# Tuning a minibinder against a ribonuclease P protein

The target is the ribonuclease P protein component from an unclassified Armatimonadota bacterium: MKGPSKRRFDEIYNQGRRFRGDFLTLIVTPGQGLVGIATSKKLGAKPQRNRQKRRIRAMISTQMQPTTQDWVLVVGMKCLRTEYATLRIELTHLIGEANSWVGGSASS

The starting design is an 81-residue minibinder: QSKAQRAKKLMFYLFLKVLKNKKIDEKDIEKILKKIKSLGLSDDLIKELREAIEKVKKGKDDEKAVDKFLKLIEKFRKENQ

Folding the sequences together gives this model.
Amino acid sequence: MKGPSKRRFDEIYNQGRRFRGDFLTLIVTPGQGLVGIATSKKLGAKPQRNRQKRRIRAMISTQMQPTTQDWVLVVGMKCLRTEYATLRIELTHLIGEANSWVGGSASS
Amino acid sequence: QSKAQRAKKLMFYLFLKVLKNKKIDEKDIEKILKKIKSLGLSDDLIKELREAIEKVKKGKDDEKAVDKFLKLIEKFRKENQ
């Protein structure tokens, strides 16, 4: 899983289409498979935030990586107390919504 | 949104609701299932959805329940292509 540069991260974050869940927000643009993870300083100290990033990366790295999109995944405060299974379902739903959007937005 | 997209959203909504509250009232589950069925799920897919929900409520292996649910979503997607 390859992360965006700071410049690309900011571009995705500011300009991307948002798909909001209870625990996560997925921000999507057309792209090449880059995945960034954003955490708020409100989640805790840097080690705590890094722990949450690692948890989310593990979840994505198995079966969820984009190929024609770039993502920024924003980790919400509720994520700290949410089971892995619940996050996996929410993320799969958000990805499905994003894939439908990209497939429906093309003009030919 | 198409009926298929609305049904998919309700299926995810229901499954998440049960994951978050395994003590959820069966009447609440049945109300949402009836609406999902009205949006065009086959009887076979409704049965599979019920089985996935029961697996969550038993609490034995949430990850297996998620796997079963996601396979059902893929079957639904293929039926509506």

The site is mostly a helical stretch of the target, from Tyr84 to Ser100, plus the loop residues Asp22, Phe23 and Glu83. The binder faces it with helices 1 and 4. All structures and effects here come from comparing computed interfaces, and none is measured. Each mutant is built on, and compared with, the best design so far, called the template. Mutations always refer to the binder.

1. What do p.Tyr13Leu in helix 1 and p.Glu63Asn in helix 4 do together? The mutant ranks better and becomes the template. Glu63 lies against the target's Tyr84 and Ala85, with a hydrogen bond to the Ala85 backbone and a salt bridge to Arg88. Asn63 trades these for hydrogen bonds to Arg88 through its own backbone and side chain. Position 13 has no lasting target contact either way, but the credit cannot be divided between the mutations.

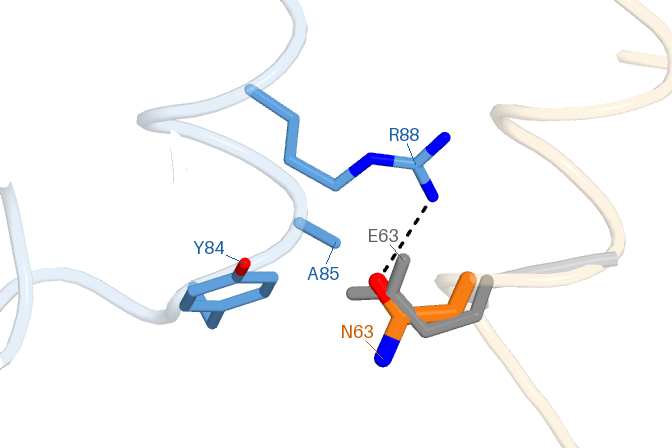
The p.Glu63Asn site, with the old side chain in gray, the new one in orange, and the target's Tyr84, Ala85 and Arg88 in blue. In every panel, a dashed line is a polar contact in that particular model; a bond that most other predictions lack is treated as absent in the text.

2. How does helix 1 take p.Lys8Arg with p.Phe15Met? Predicted affinity rises, and both mutations join the template. Lys8 only grazes the target's Ser100, and Arg8 finds no regular partner. Met15 rests against the target's Ile89 as Phe15 does, while the binder's Leu19 regains a contact with Ala85 lost in the previous step. Flexible methionine may fit more easily than a rigid ring, though it is not tested alone.

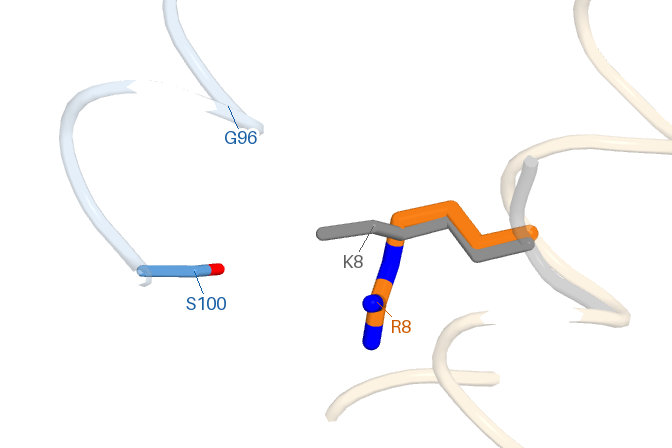
The p.Lys8Arg mutation near the target's Gly96 and Ser100.

3. What comes of pairing p.Leu19Ala in helix 1 with p.Asp67Glu in helix 4? This mutant scores below the template. Leu19 covers the target's Ala85, Thr86 and Ile89, whereas alanine reaches only Thr86. Glu67 keeps the salt bridge to Arg88, but the binder's Asn63 loses its hydrogen bonds there and its Phe69 leaves Ile89. Thinner hydrophobic cover is a plausible cause, although the longer acid may contribute.

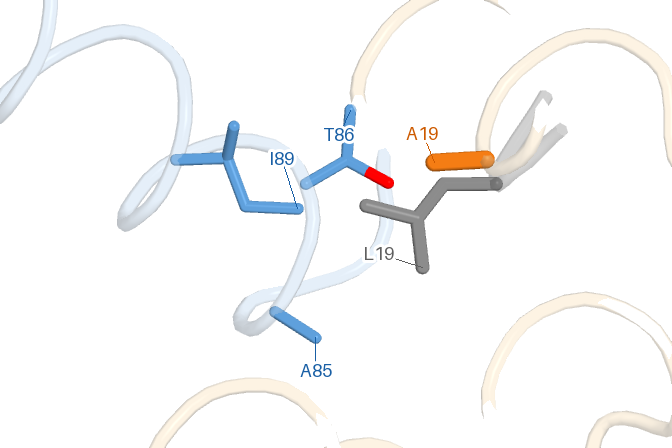
The p.Leu19Ala mutation beside the target's Ala85, Thr86 and Ile89.

4. What is the effect of p.Phe12Trp, in helix 1, on its own? It is predicted to be very harmful. Phe12 spans the target's Ile89, Thr92 and His93. Tryptophan keeps Ile89 and His93 but misses Thr92, and the binder's Leu19 also comes away from Ile89. The larger ring system probably fits this surface less well and disturbs the packing along the helix.

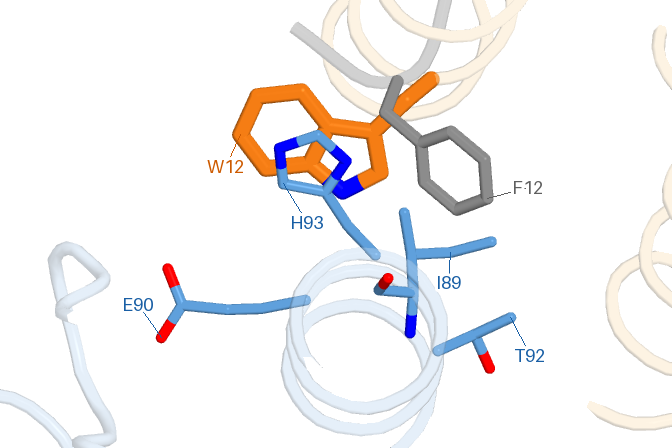
The p.Phe12Trp mutation with the target's Ile89, Glu90, Thr92 and His93.

5. And p.Leu16His, one turn further along? It ranks worse. Leu16 sits against the target's Ile89 and Glu90. Histidine leaves both for the target's Phe23, which in turn loses its contact with the binder's Lys20. A polar ring seems a poor substitute for an aliphatic side chain beside the greasy Ile89.

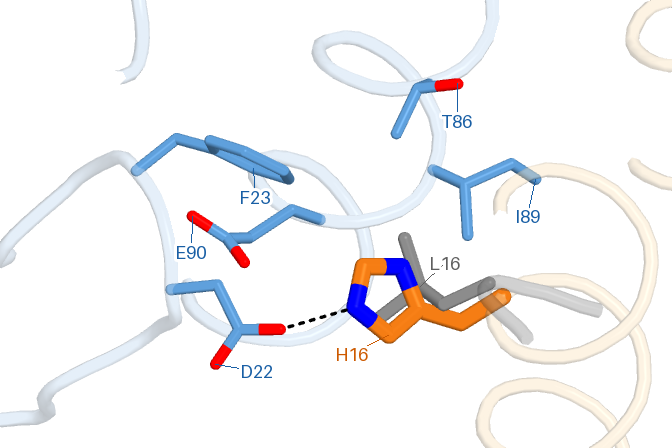
The p.Leu16His mutation among the target's Asp22, Phe23, Thr86, Ile89 and Glu90.

6. What happens with p.Leu19Phe in helix 1 and p.Phe69Met in helix 4? Predicted affinity falls sharply. Phe19 still meets the target's Ala85 and Ile89 but not Thr86. Met69 has no consistent target contact, where Phe69 leans on Ile89, and the binder's Phe12 loses Ile89 too. Both new residues are hydrophobic, so shape appears to matter as well as greasiness, though either mutation could be responsible.

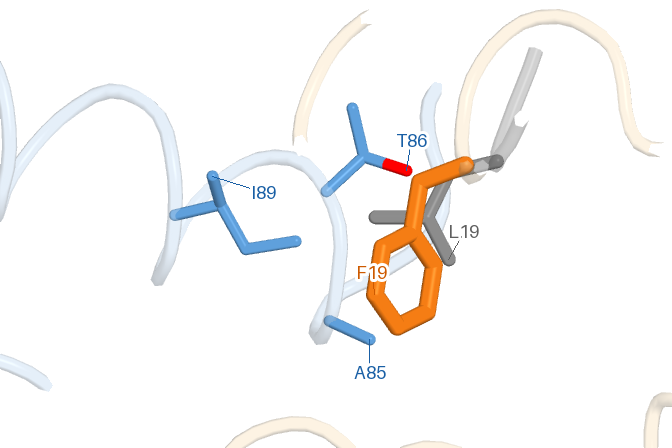
The p.Leu19Phe mutation next to the target's Ala85, Thr86 and Ile89.

7. How do two conservative changes in helix 1, p.Phe12Tyr and p.Leu19Ile, fare? The mutant scores far below the template. Tyr12 holds on to the target's Ile89 and His93 but exchanges Thr92 for Glu90. Ile19 only skims Ala85, Thr86 and Ile89, all of which leucine contacts firmly, and the binder's Asn63 loses its side-chain hydrogen bond to Arg88. An added hydroxyl or a shifted branch may be enough to spoil a close fit.

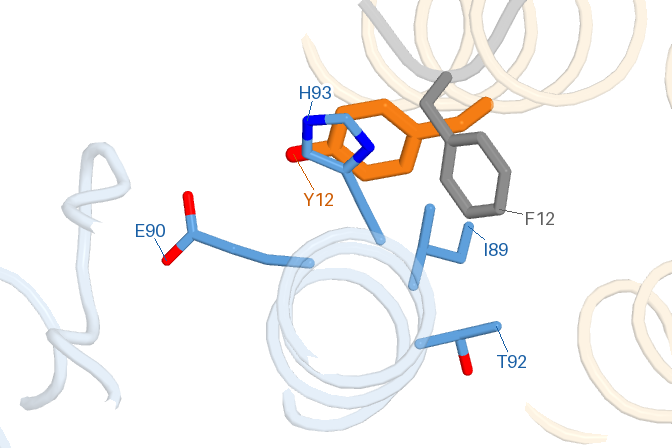
The p.Phe12Tyr mutation with the target's Ile89, Glu90, Thr92 and His93.

8. What about p.Asp67Asn and p.Phe69Tyr, both in helix 4? The pair is predicted to be harmful. The salt bridge from Asp67 to the target's Arg88 becomes a neutral hydrogen bond, and Tyr69 merely brushes Ile89, where Phe69 sits firmly. The binder's Leu70 gains Ile89, but its Phe12 loses that contact and its Asn63 lets go of Arg88. The missing charge and the looser packing are both reasonable suspects.

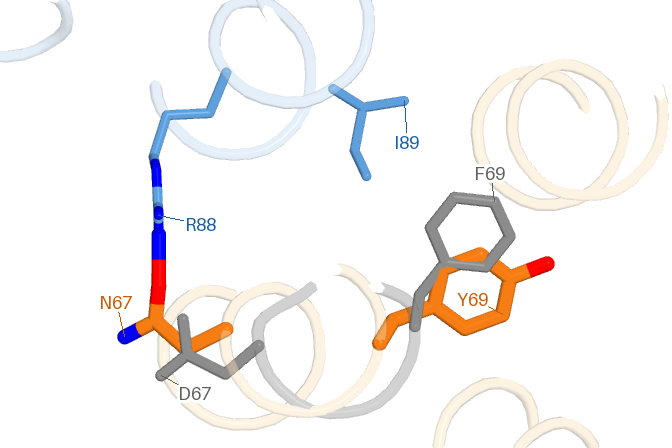
The p.Asp67Asn and p.Phe69Tyr mutations facing the target's Arg88 and Ile89.

9. Where do p.Leu16Gly in helix 1 and p.Asn63Val in helix 4 lead? The mutant ranks far worse. It cannot be placed reliably on the target, so its contacts are unknown. Glycine removes the side chain that meets the target's Ile89 and Glu90 and tends to destabilize helices, while valine lacks the amide that bonds to Arg88. Either could matter.

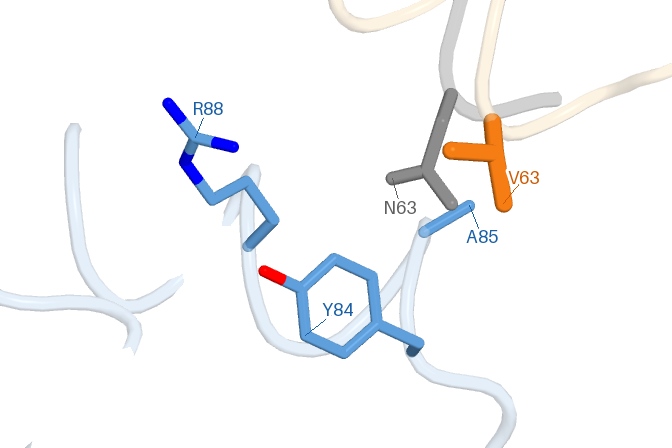
The p.Asn63Val mutation near the target's Tyr84, Ala85 and Arg88.

10. What follows from p.Lys9Leu in helix 1 with p.Val66Trp in helix 4? Predicted affinity falls steeply. Again the modelled binding position is too uncertain to read. In the template, Lys9 lies along the target's His93, and Val66 is tucked against Ala85, Arg88 and Ile89. Tryptophan may well be too bulky for that space, but the change at position 9 cannot be ruled out.

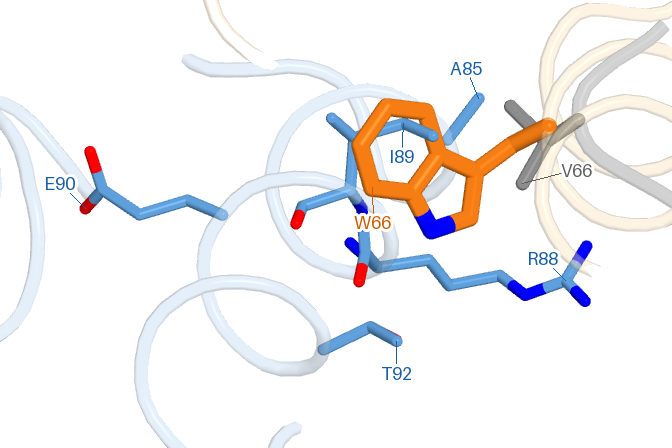
The p.Val66Trp mutant laid onto the template's pose, with the target's Ala85, Arg88, Ile89, Glu90 and Thr92.

11. How does p.Phe12Trp behave alongside p.Leu19Ala? The combination scores far below the template. This time Trp12 reaches the target's Ile89, Thr92 and His93, just as phenylalanine does, but Ala19 retains only Thr86 and the binder's Phe69 loses Ile89. A new salt bridge joins the binder's Lys22 to the target's Glu83. Shrinking one side chain evidently does not make up for enlarging the other.

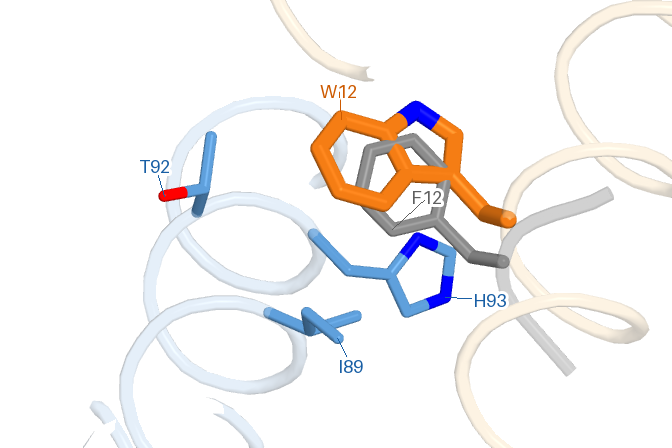
The p.Phe12Trp mutation against the target's Ile89, Thr92 and His93.

12. What do p.Leu16Tyr and p.Asn63Leu bring? They are predicted to be strongly harmful. Tyr16 keeps the target's Glu90 but, like histidine earlier, loses Ile89. Leu63 settles against Tyr84 and Ala85 and gives up asparagine's hydrogen bonds to Arg88. The binder's Lys9 gains a salt bridge to Glu97, which is not enough. The result fits a preference for leucine at position 16, without isolating it.

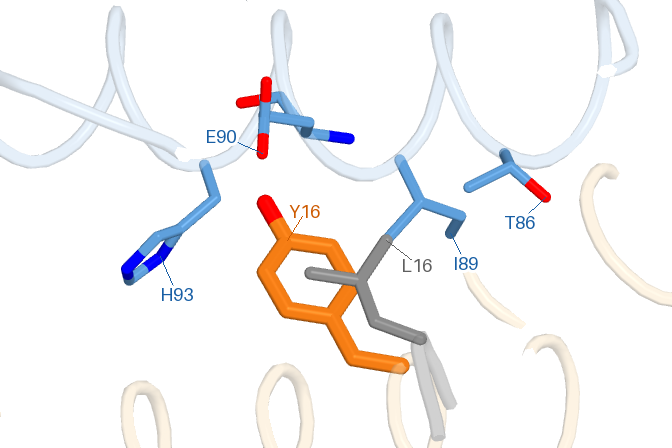
The p.Leu16Tyr mutation beside the target's Thr86, Ile89, Glu90 and His93.

13. How does helix 1 respond to p.Met15Val and p.Lys20Ile? The pair is predicted to be harmless, ranking about level with the template, which stays as it is. Val15 preserves the contact with the target's Ile89. Ile20 still lies against the target's Phe23 but cannot form lysine's salt bridge to Asp22. That bridge looks dispensable, unless the two mutations offset each other.

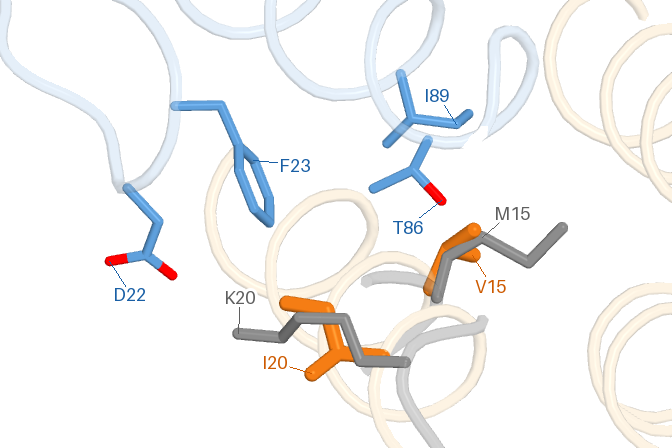
The p.Lys20Ile and p.Met15Val mutations with the target's Asp22, Phe23, Thr86 and Ile89.

14. What is the result of p.Phe12Gln with p.Met15Ile? The mutant ranks far worse. Gln12 touches only the target's Thr92, abandoning Ile89 and His93, while Ile15 stays on Ile89 as methionine does. The salt bridge from the binder's Lys9 to Glu97 appears here too. Since the similarly branched valine seems tolerated at position 15, losing the aromatic ring is the likelier cause.

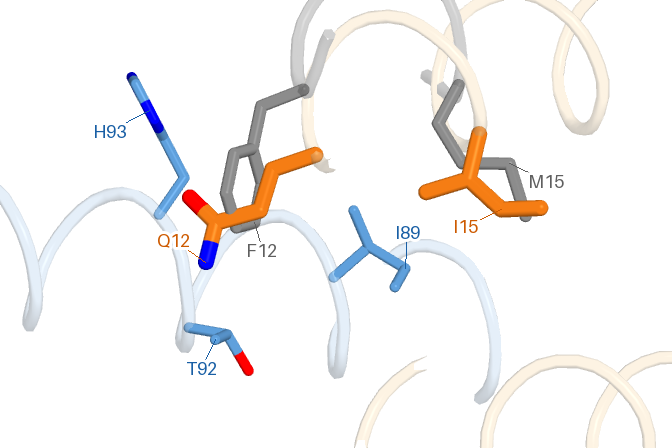
The p.Phe12Gln and p.Met15Ile mutations near the target's Ile89, Thr92 and His93.

15. What if p.Met15Phe restores the original residue, together with p.Glu48Lys in helix 3? Predicted affinity falls. Both residues at position 15 contact the target's Ile89, and neither at position 48 engages the target. The binder's Leu19 loses Ala85, but it also does so in the harmless mutant 13, so the contacts explain little. The result agrees with mutant 2 in favoring methionine over phenylalanine, though a second mutation clouds both comparisons.

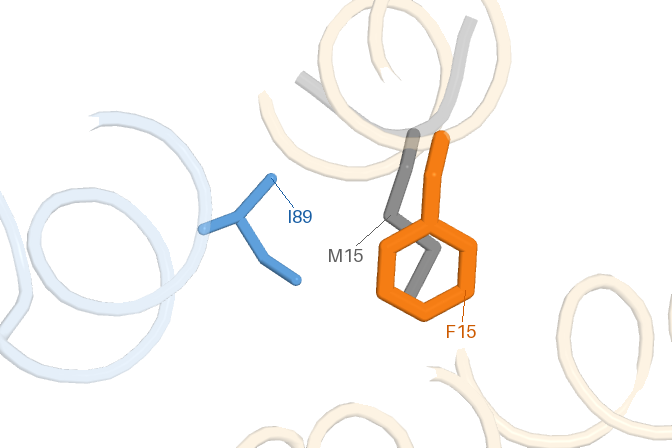
The p.Met15Phe mutation beside the target's Ile89.

16. What does p.Val66Ala do by itself in helix 4? It is predicted to be helpful, and the mutant becomes the template. Val66 contacts the target's Ala85, Arg88 and Ile89, and alanine keeps just Ile89. The binder's Leu70, however, now reaches Arg88 and Ile89. A smaller side chain that favors helices may let helix 4 settle more comfortably. The gain comes even though the binder's Leu19 loses Ala85 and its Asn63 stops bonding to Arg88, so those contacts are apparently not essential.

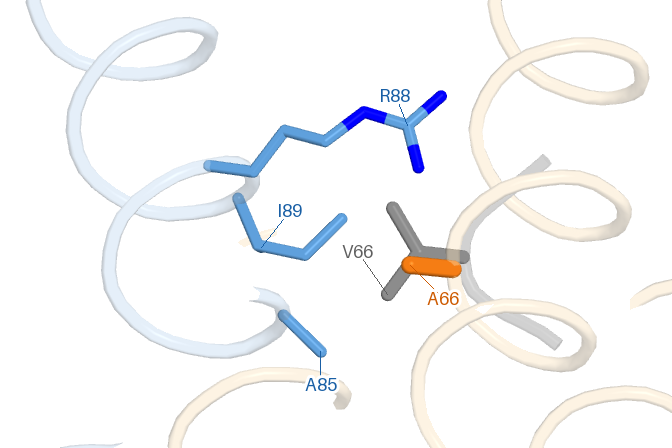
The p.Val66Ala mutation facing the target's Ala85, Arg88 and Ile89.

17. How do p.Lys9Pro and p.Phe12His play out in helix 1? The mutant scores far below the template. Pro9, like Lys9 in this template, has only glancing contact with the target's His93 and Glu97. His12 keeps Thr92 and His93 but loses Ile89. New hydrogen bonds from the binder's Arg8 to Ser100 and the Gly96 backbone do not compensate. Proline may distort the helix, and histidine is probably too polar to stand in for phenylalanine.

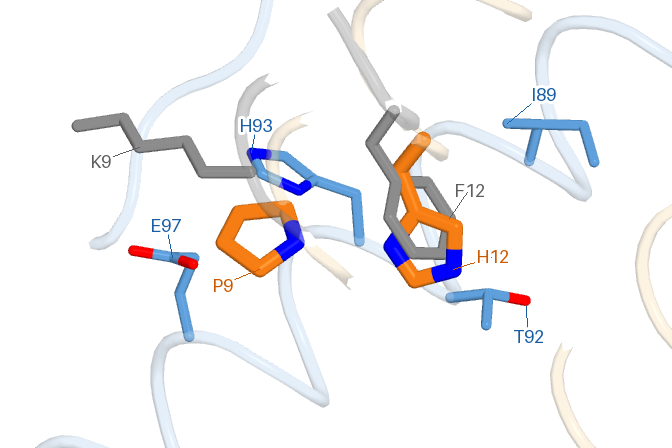
The p.Phe12His and p.Lys9Pro mutations with the target's Ile89, Thr92, His93 and Glu97.

18. What happens when p.Leu19Tyr accompanies the reversion p.Ala66Val? The mutant ranks far worse. Tyr19 adds the target's Ala85 to leucine's contact with Ile89, and Val66 recovers Ala85 and Arg88. The binder's Asp62 and Asn63 also gain contacts, but its Leu70 withdraws from Arg88 and Ile89. Undoing the helpful alanine probably explains part of the drop, and its size suggests that the bulky tyrosine adds to it.

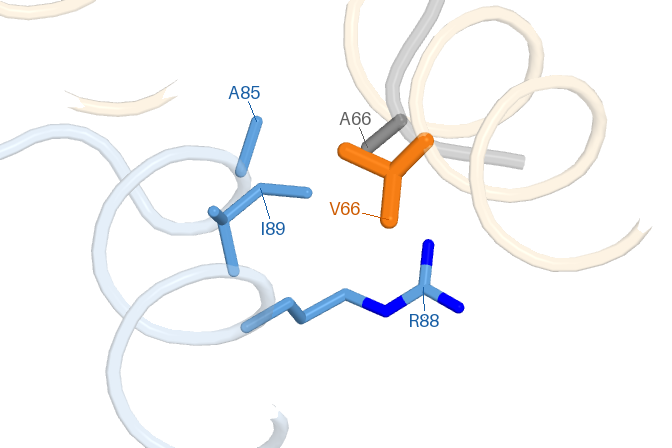
The p.Ala66Val mutation next to the target's Ala85, Arg88 and Ile89.

The best design overall is mutant 16, which carries p.Lys8Arg, p.Tyr13Leu, p.Phe15Met, p.Glu63Asn and p.Val66Ala. It ranks far better than the starting design, and its interface is predicted with confidence.

Its sequence is: QSKAQRARKLMFLLMLKVLKNKKIDEKDIEKILKKIKSLGLSDDLIKELREAIEKVKKGKDDNKAADKFLKLIEKFRKENQ

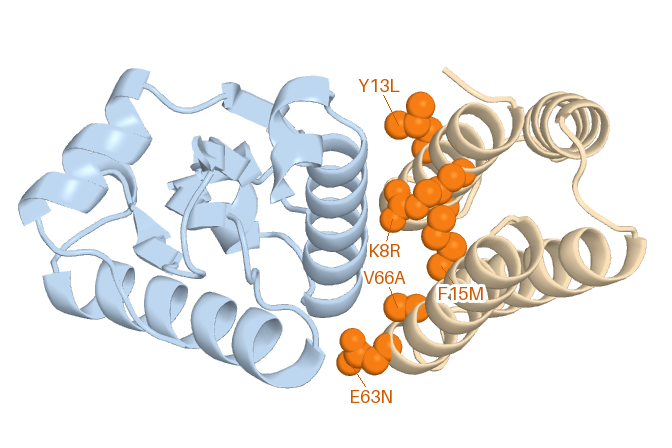
The whole final complex, with the target in pale blue, the binder in pale orange, and the side chains that differ from the start as orange spheres.

So what does this target want? The predictions favor a closely fitted hydrophobic cluster around its Ile89, supplied by the binder's Phe12, Leu16, Leu19, Ala66, Phe69 and Leu70. Single mutations give the clearest evidence: phenylalanine over tryptophan at position 12, where it also covers the target's Thr92 and His93, leucine over histidine at 16, and alanine over valine at 66. Paired mutations point less firmly to leucine at 19, phenylalanine at 69, and methionine or valine at 15.

At the rim, the predictions favor keeping an acid at binder position 67, opposite the target's Arg88. Asn63 arrives in a helpful pair, but its hydrogen bonds seem optional, as does the salt bridge from the binder's Lys20 to the target's Asp22. The binder's Asp62 remains close to the like-charged Glu83 of the target, and no mutant tests it.

The predictions argue against larger or more polar rings at positions 12, 16 and 19, bulk at 66, and probably glycine or proline in helix 1. They also warn against trading the fit around the target's Ile89 for extra salt bridges or hydrogen bonds at the edge of the site.